# Editing a nanobody against a Halobacteriales LTD domain-containing protein

The target is an LTD domain-containing protein from Halobacteriales, possibly just one domain of it.

Target sequence: MTVARLDAEDEVVVLRNAGGRPLDLDGYAVDFDDGQQYTFSRYVLNPGETVTLYTGRGDDAGAERYAGFFYPVINDAGDTVLVEDPSGRIVVAHQASAGTTTADG

Starting nanobody, numbered sequentially rather than by an antibody scheme: QVKLQQSGGGLVQPGGSLRLSCAASESIASANAAGWYRQAPGNQRELVATILRKGRLYYADSVKGRFTISRDNAKNTVYLQMNNLEPGDTAVYYCNLAIQRPREPDKDYWGQGTQVTVSS

Here is the predicted structure of the unmutated complex.
């Protein structure tokens, strides 16, 4: 799994399954610098596919998810995004520089 | 249950200042965010300012340079200093405290609301 996009202006994180097998996101969690966390429900992400996580409010649809925060979460001066598997193991650690919208983790 | 008690609103002339306070019944030091929102009649509640757990600040464009958010963790209190007030700042102001336990949805706690009226 990798971070395909991290965008503070649009308040969005895009995750890609860079592995060779289908990945059920149920219980995977995304952690942001200031302690915010989003935990996925069941959603199967096939190899090469992406899921889009907006930090704000909205209705889930297709491969889009909304974390429901009332305030901006992603730091435009730089952010560390972590992804945990269901057991709490860190499987992605993505450090972005200020203004960066994409990086490999 | 976290309770938020607001104070400090009122009527002020354009160009005036007010300081809003929001006292929490429990420690705010571990909250993910503490902030101020406002709602004018007929409008949606909008973010005014927030301070995140590590101290990062956000302000709405309409209040930048005029409003200052701060917090005092020892007093469990969040403040909004509002300077150079304009009629467009007239609204009910709500404090918000965002608390999240691991792997649980964010919980938002809201104060009772404080009326701010900017009128000559």
């Amino acid at each position: 799994m990798t971070v395909a996009r991290l965008d503070a202006e649009d308040e969005v994180v895009v995750l890609r399954n860079a592995g060779g097998r289908p990945l059920d996101l149920d219980g995977y969690a995304v952690d942001f610098d200031d302690g915010q966390q989003y935990t996925f429900s069941r959603y199967v992400l096939n190899p090469g596919e992406t899921v889009t996580l907006y930090t704000g409010r909205g209705d889930d649809a297709g491969a889009e998810r909304y974390a429901g925060f009332f305030y901006p979460v992603i730091n435009d001066a730089g952010d560390t995004v972590l992804v945990e598997d269901p057991s709490g193991r860190i499987v992605v650690a993505h450090q972005a520089s200020a203004g960066t919208t994409t990086a490999d983790g | 249950q976290v309770k938020l008690q607001q104070s400090g609103g009122g009527l002020v002339q354009p160009g005036g200042s007010l300081r809003l306070s929001c006292a929490a019944s429990e420690s705010i030091a571990s909250a993910n965010a503490a902030g101020w929102y406002r709602q004018a009649p007929g409008n949606q509640r909008e973010l005014v300012a927030t301070i995140l757990r590590k101290g990062r600040l956000y302000y709405a464009d309409s209040v930048k340079g005029r409003f200052t958010i701060s917090r005092d963790n020892a007093k469990n209190t969040v403040y909004l200093q509002m300077n150079n007030l304009e009629p467009g700042d007239t609204a009910v102001y709500y404090c918000n405290l965002a608390i999240q336990r691991p792997r649980e949805p964010d919980k938002d706690y809201w104060g009772q609301g404080t009326q701010v009226t900017v009128s000559s």

Every structure here, and every gain, loss or tie in binding, is a computational estimate rather than a measurement.

## 1. Y58H

In the binder's CDR2 loop, Y58 rests on target P72 and hydrogen-bonds to the backbone of I74. Is Y58H a good or bad idea for binding?

Result: A good idea; predicted affinity rises, and the edit is kept. Histidine holds on to P72 without the hydrogen bond. Binder T50 gains contact with target Y71, while binder K54 loses its contacts with target D34. This mixed exchange doesn't clearly explain the gain.

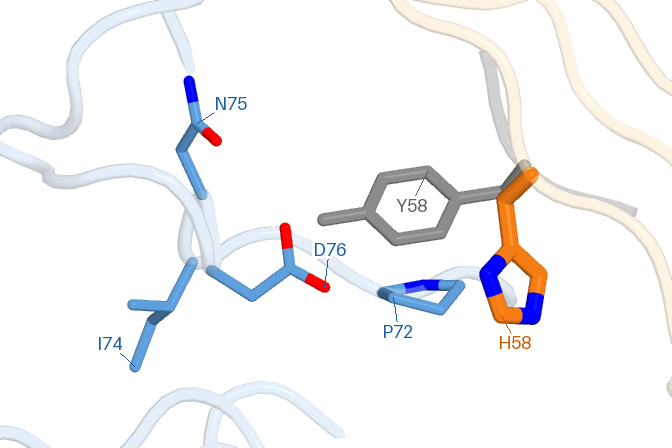
Y58H near target P72, I74, N75 and D76, with the old side chain gray, the new one orange and target residues blue. Each close-up shows one of several predicted models, with close polar atoms joined by dashes; the text follows the consensus of the predictions, so the two can differ.

## 2. H58D

The binder's new H58 lies against target P72. Is H58D tolerated without loss of affinity?

Result: No, predicted affinity falls sharply, so histidine stays. No reliable bound arrangement emerges. A short, charged aspartate is probably a poor substitute for a ring against proline.

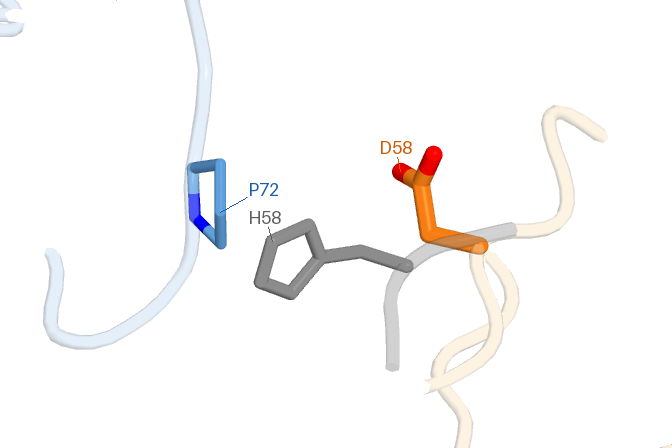
H58D beside target P72.

## 3. R103T

In the binder's CDR3, R103 forms a salt bridge with target E84 and hydrogen-bonds to the backbones of G27 and D85, while its own backbone bonds to Q37. Would R103T make a stronger or weaker binder?

Result: Much weaker, by prediction, and R103 stays. The model cannot place this variant with confidence. Threonine presumably lacks the reach and charge to maintain arginine's network.

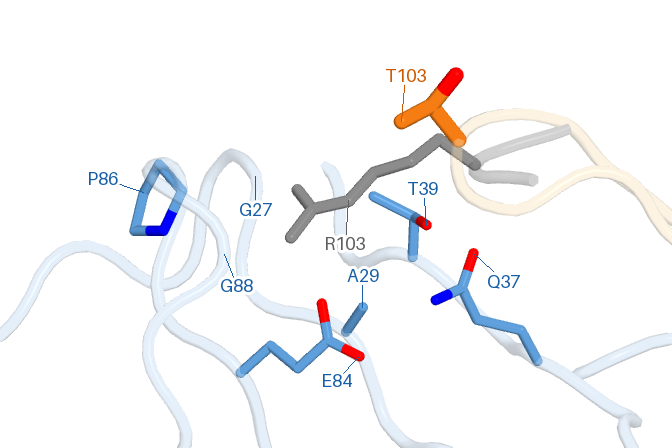
R103T with target residues including G27, Q37 and E84.

## 4. R103M

R103M puts a longer, flexible side chain at the same binder position, where arginine pairs with target E84. Good idea or bad?

Result: Bad; modelled binding drops steeply, and the edit is discarded. Again there is no dependable pose. Length alone seems insufficient without arginine's charged, hydrogen-bonding tip.

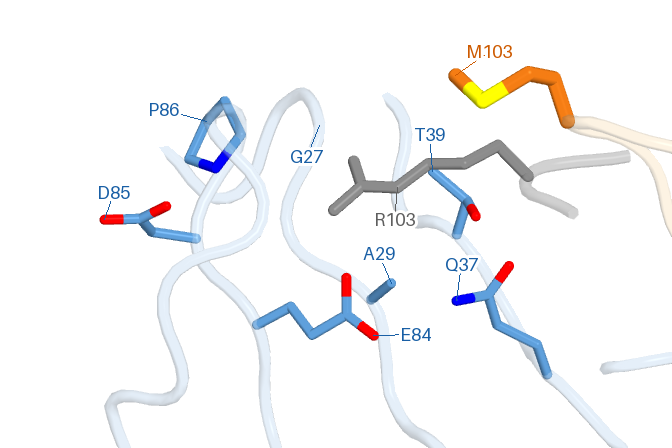
R103M overlaid on the earlier design's pose, near target G27, Q37, E84 and D85.

## 5. P102Y

Next door in CDR3, binder P102 only grazes target Q37. Can the design take P102Y without losing affinity?

Result: Yes, and predicted affinity even improves, so the edit joins Y58H. Tyrosine packs against target Q37 and E84 and hydrogen-bonds to E84. Its ring and hydroxyl likely make use of strand surface that proline hardly reaches.

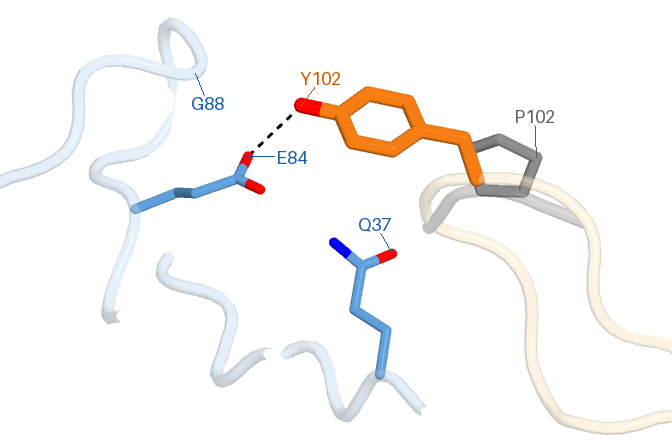
P102Y with target Q37, E84 and G88.

## 6. K107E

Binder K107, also in CDR3, has no lasting contact with the target. Would reversing its charge with K107E strengthen or weaken binding?

Result: Neither; predicted binding is comparable to the best design so far, which keeps K107. Glutamate finds no steady partner either, probably explaining the tie, although binder K54 regains a backbone hydrogen bond to target D34.

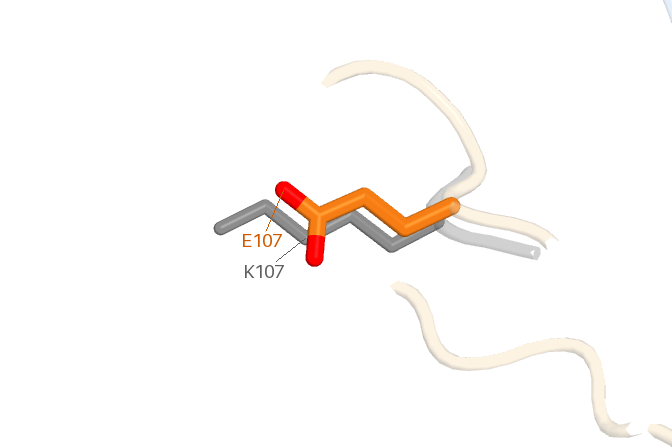
K107E, with no target residue close enough to draw.

## 7. A98L

The binder's small CDR3 residue A98 just brushes target Y71. Is A98L a good move or a bad one?

Result: A bad one; computed binding drops heavily, and alanine stays. No convincing complex forms in the model. Leucine may be too bulky for the space beside Y71.

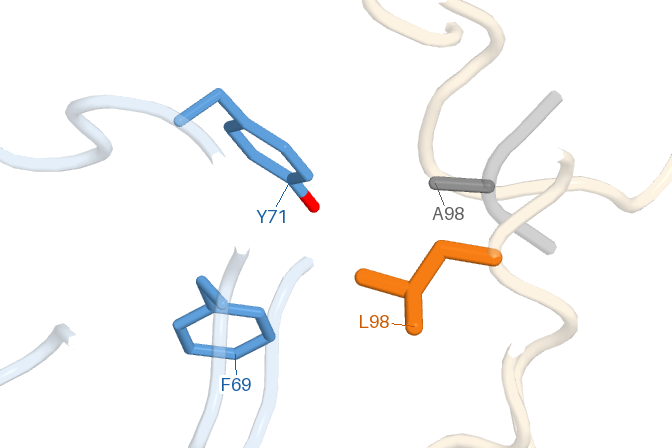
A98L beside target F69 and Y71.

## 8. D106W

Binder D106, in CDR3, leans on target F69. Is D106W tolerated without a cost in affinity?

Result: No, predicted affinity declines, and the edit is dropped. Tryptophan covers target A67, G68 and F69, and new contacts appear around D33 and D34. However, binder Y37 loses its hydrogen bond to target F70, binder L47 its packing on P72, and binder R56 its salt bridge with D34. The large ring may shift the whole interface.

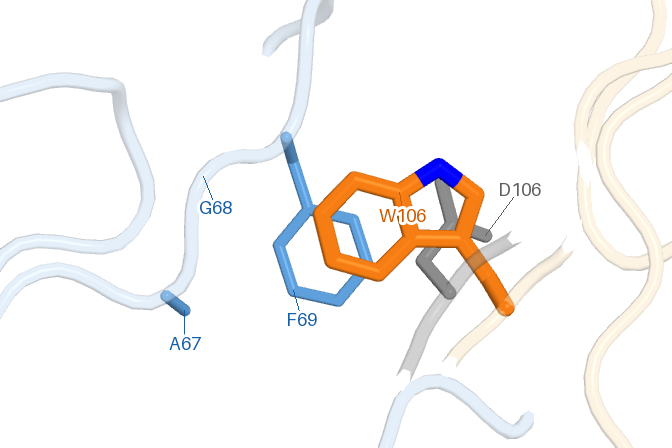
D106W with target A67, G68 and F69.

## 9. N32D

In CDR1, binder N32 sits against target G35 and hydrogen-bonds to its backbone. Would you call N32D stronger or weaker?

Result: Far weaker in the prediction, so N32 stays. Aspartate only skims target D34, G35, Q36 and Y71, and binder L47 loses contact with target P72. The likely trouble is trading a hydrogen-bond donor for a negative charge near acidic D34.

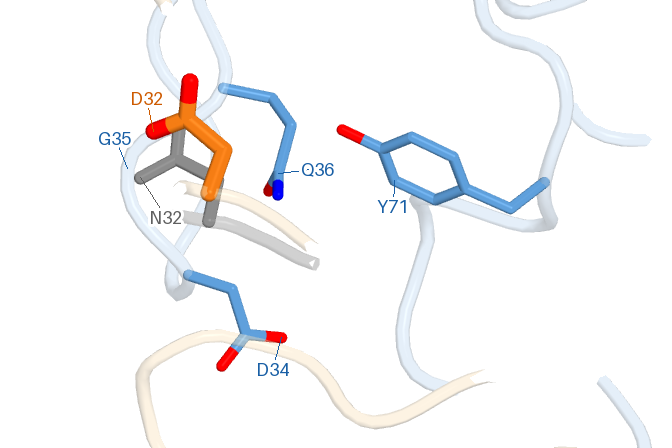
N32D among target D34, G35, Q36 and Y71.

## 10. E104Q

Binder E104, in CDR3, makes only glancing contact with target Q37. How about E104Q: good idea or bad?

Result: Neither, really. Predicted binding holds steady, and E104 remains. Glutamine has no consistent target contact, suggesting that this charge matters little.

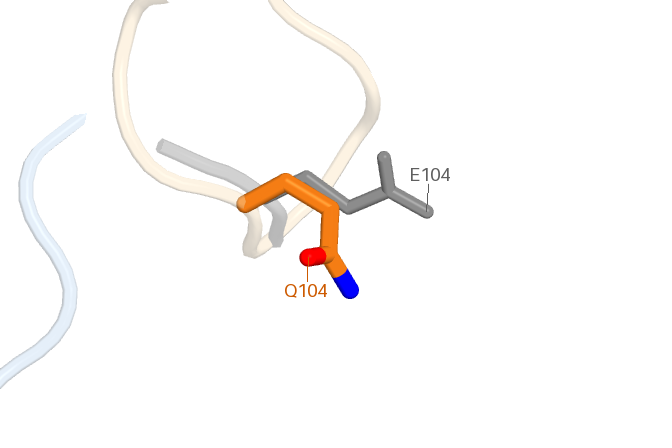
E104Q, with no target residue within drawing range.

## 11. Y102T

Binder Y102 covers target Q37 and E84, hydrogen-bonding to the latter. Does affinity survive Y102T?

Result: No, the predicted loss is large, and tyrosine stays. Threonine, like the original proline, scarcely reaches Q37. A hydroxyl apparently needs the ring's reach and packing to be useful here.

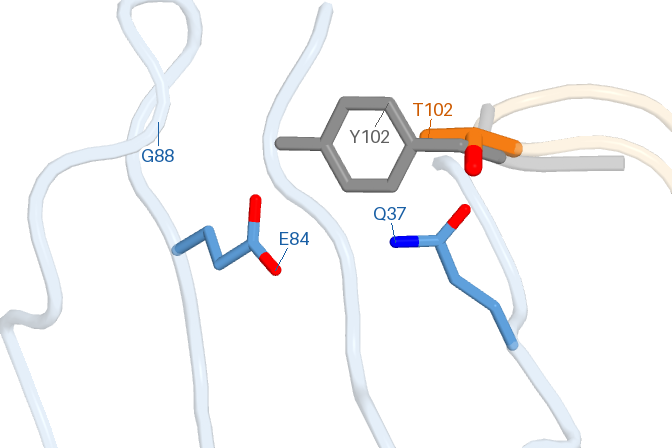
Y102T with target Q37, E84 and G88.

## 12. D106E

Binder D106 rests on target F69, and D106E lengthens it by one carbon. Stronger or weaker?

Result: Stronger, as modelled, and the edit is carried forward. Glutamate keeps F69 and adds packing and a hydrogen bond with target Y71, plausibly thanks to extra reach without tryptophan's bulk. Binder N32, R53 and K54 gain contact with target Q36, D34 and D33, respectively, while binder L47 loses P72.

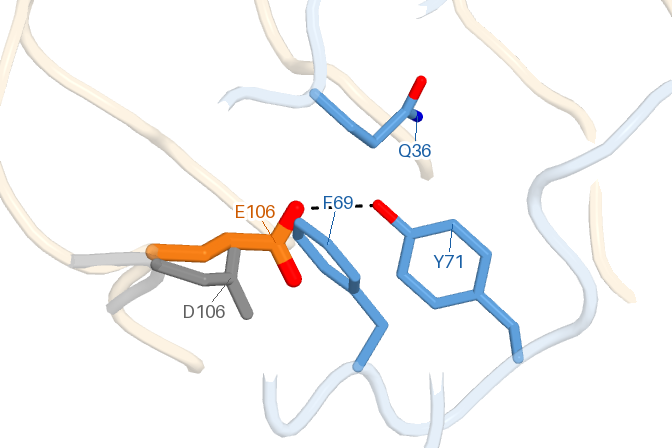
D106E with target Q36, F69 and Y71.

## 13. N32Y

Binder N32 now nestles against target G35 and Q36. Is N32Y a good or bad idea?

Result: A bad idea; predicted binding drops, and asparagine is retained. Tyrosine touches the same residues, but binder R53 loses its contacts with target D34, and binder K54 its packing on D33. The ring may nudge CDR2 away from that acidic loop.

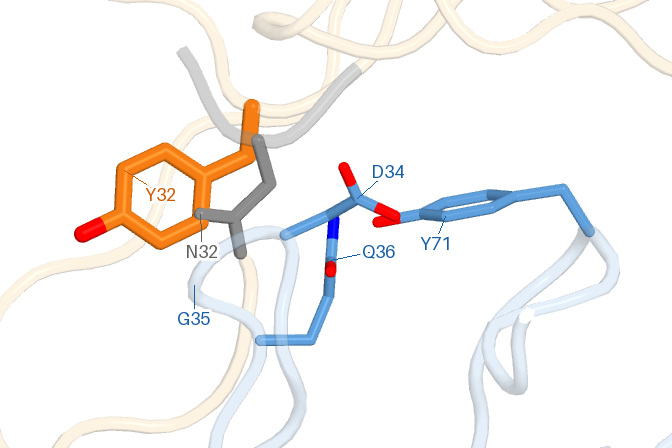
N32Y among target D34, G35, Q36 and Y71.

## 14. R103I

Binder R103 still engages target G27, Q37, E84 and D85, and now also lies against A29. Is R103I tolerated?

Result: No, computed affinity plunges, and arginine stays. The bound pose is uncertain. As with threonine and methionine, the missing charge and hydrogen-bonding tip are the likely cause.

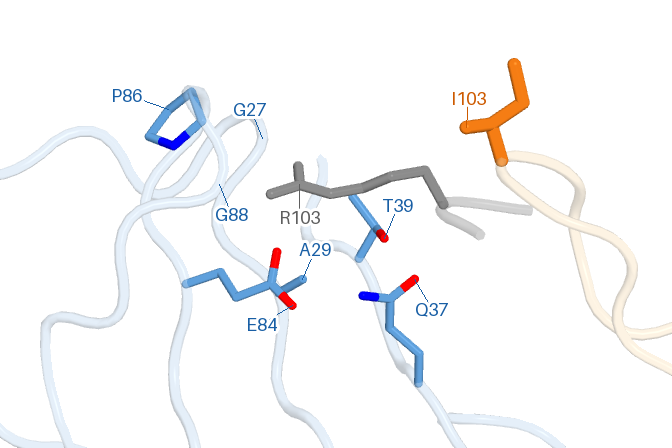
R103I overlaid on the earlier design's pose, near target G27, A29, Q37 and E84.

## 15. H58Y

Binder H58 contacts target P72. Would restoring the original residue with H58Y give a stronger or weaker binder?

Result: Neither; the prediction is comparable, and H58 stays. Tyrosine also rests on P72, while binder T50 loses contact with target Y71. Either ring seems to serve in this background, and the contacts don't explain why histidine's earlier advantage disappears.

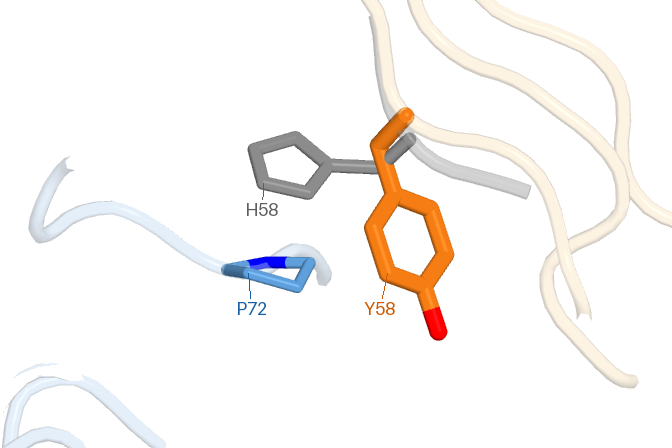
H58Y beside target P72.

## 16. S30G

Binder S30, in CDR1, has no stable partner on the target. Is S30G good or bad for binding?

Result: Neither; expected binding is about the same, and serine remains. Glycine makes no steady contact either, which probably explains the tie, though binder R103 loses its packing against target A29.

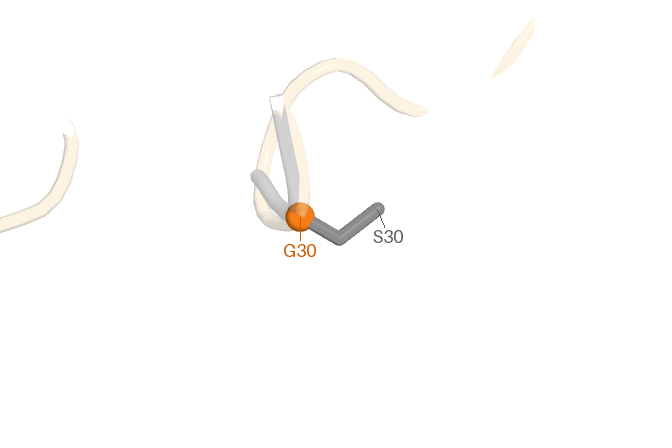
S30G, with no target residue near enough to show.

## 17. D108N

In CDR3, binder D108 presses against target F70. Can D108N be made without sacrificing affinity?

Result: Yes, and predicted affinity improves, so the edit is kept. Asparagine touches the same F70, so the contacts alone don't explain the gain. A neutral amide may be easier than a charge to shield from water beside that ring.

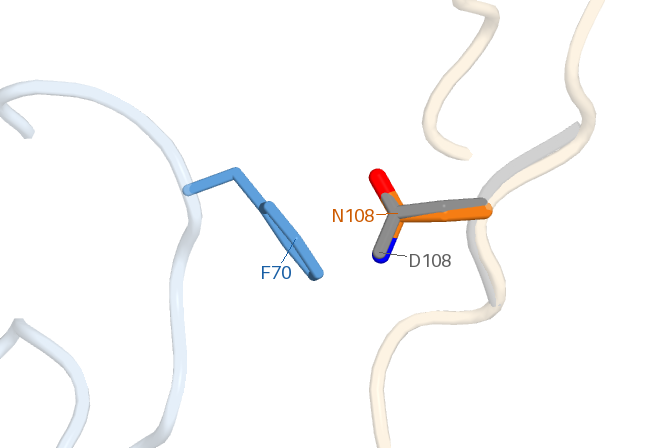
D108N beside target F70.

## What this target wants

The best design overall carries Y58H+P102Y+D106E+D108N. It is predicted to bind far better than the starting nanobody, with a confidently modelled interface.

Final sequence: QVKLQQSGGGLVQPGGSLRLSCAASESIASANAAGWYRQAPGNQRELVATILRKGRLHYADSVKGRFTISRDNAKNTVYLQMNNLEPGDTAVYYCNLAIQRYREPEKNYWGQGTQVTVSS

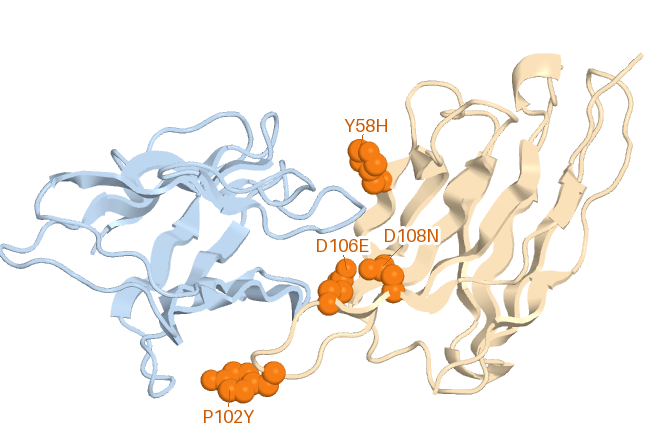
The final complex, with the target pale blue, the binder pale orange and side chains that differ from the start as orange spheres.

Around target Q37 and E84, the predictions favor long side chains with polar tips: tyrosine at binder position 102 and arginine at 103, supported by Q100.

At the target's aromatic loop, F69 to Y71, they favor glutamate at binder position 106, neutral asparagine at 108 and small alanine at 98. Position 58 suits a histidine or tyrosine ring against target P72. Binder framework residues Y37, L47 and W110 also contact this loop, though no variant tests them.

Near target D33 and D34, the models favor keeping binder N32. The basic binder residues R53, K54 and R56 complement this acidic patch but are likewise untested.

The predictions argue against uncharged replacements for binder R103, short side chains at 102, aspartate at 32 or 58, and bulky substitutions at 32, 98 or 106. The edits tried at 30, 104 and 107, which have little or no target contact, make little predicted difference.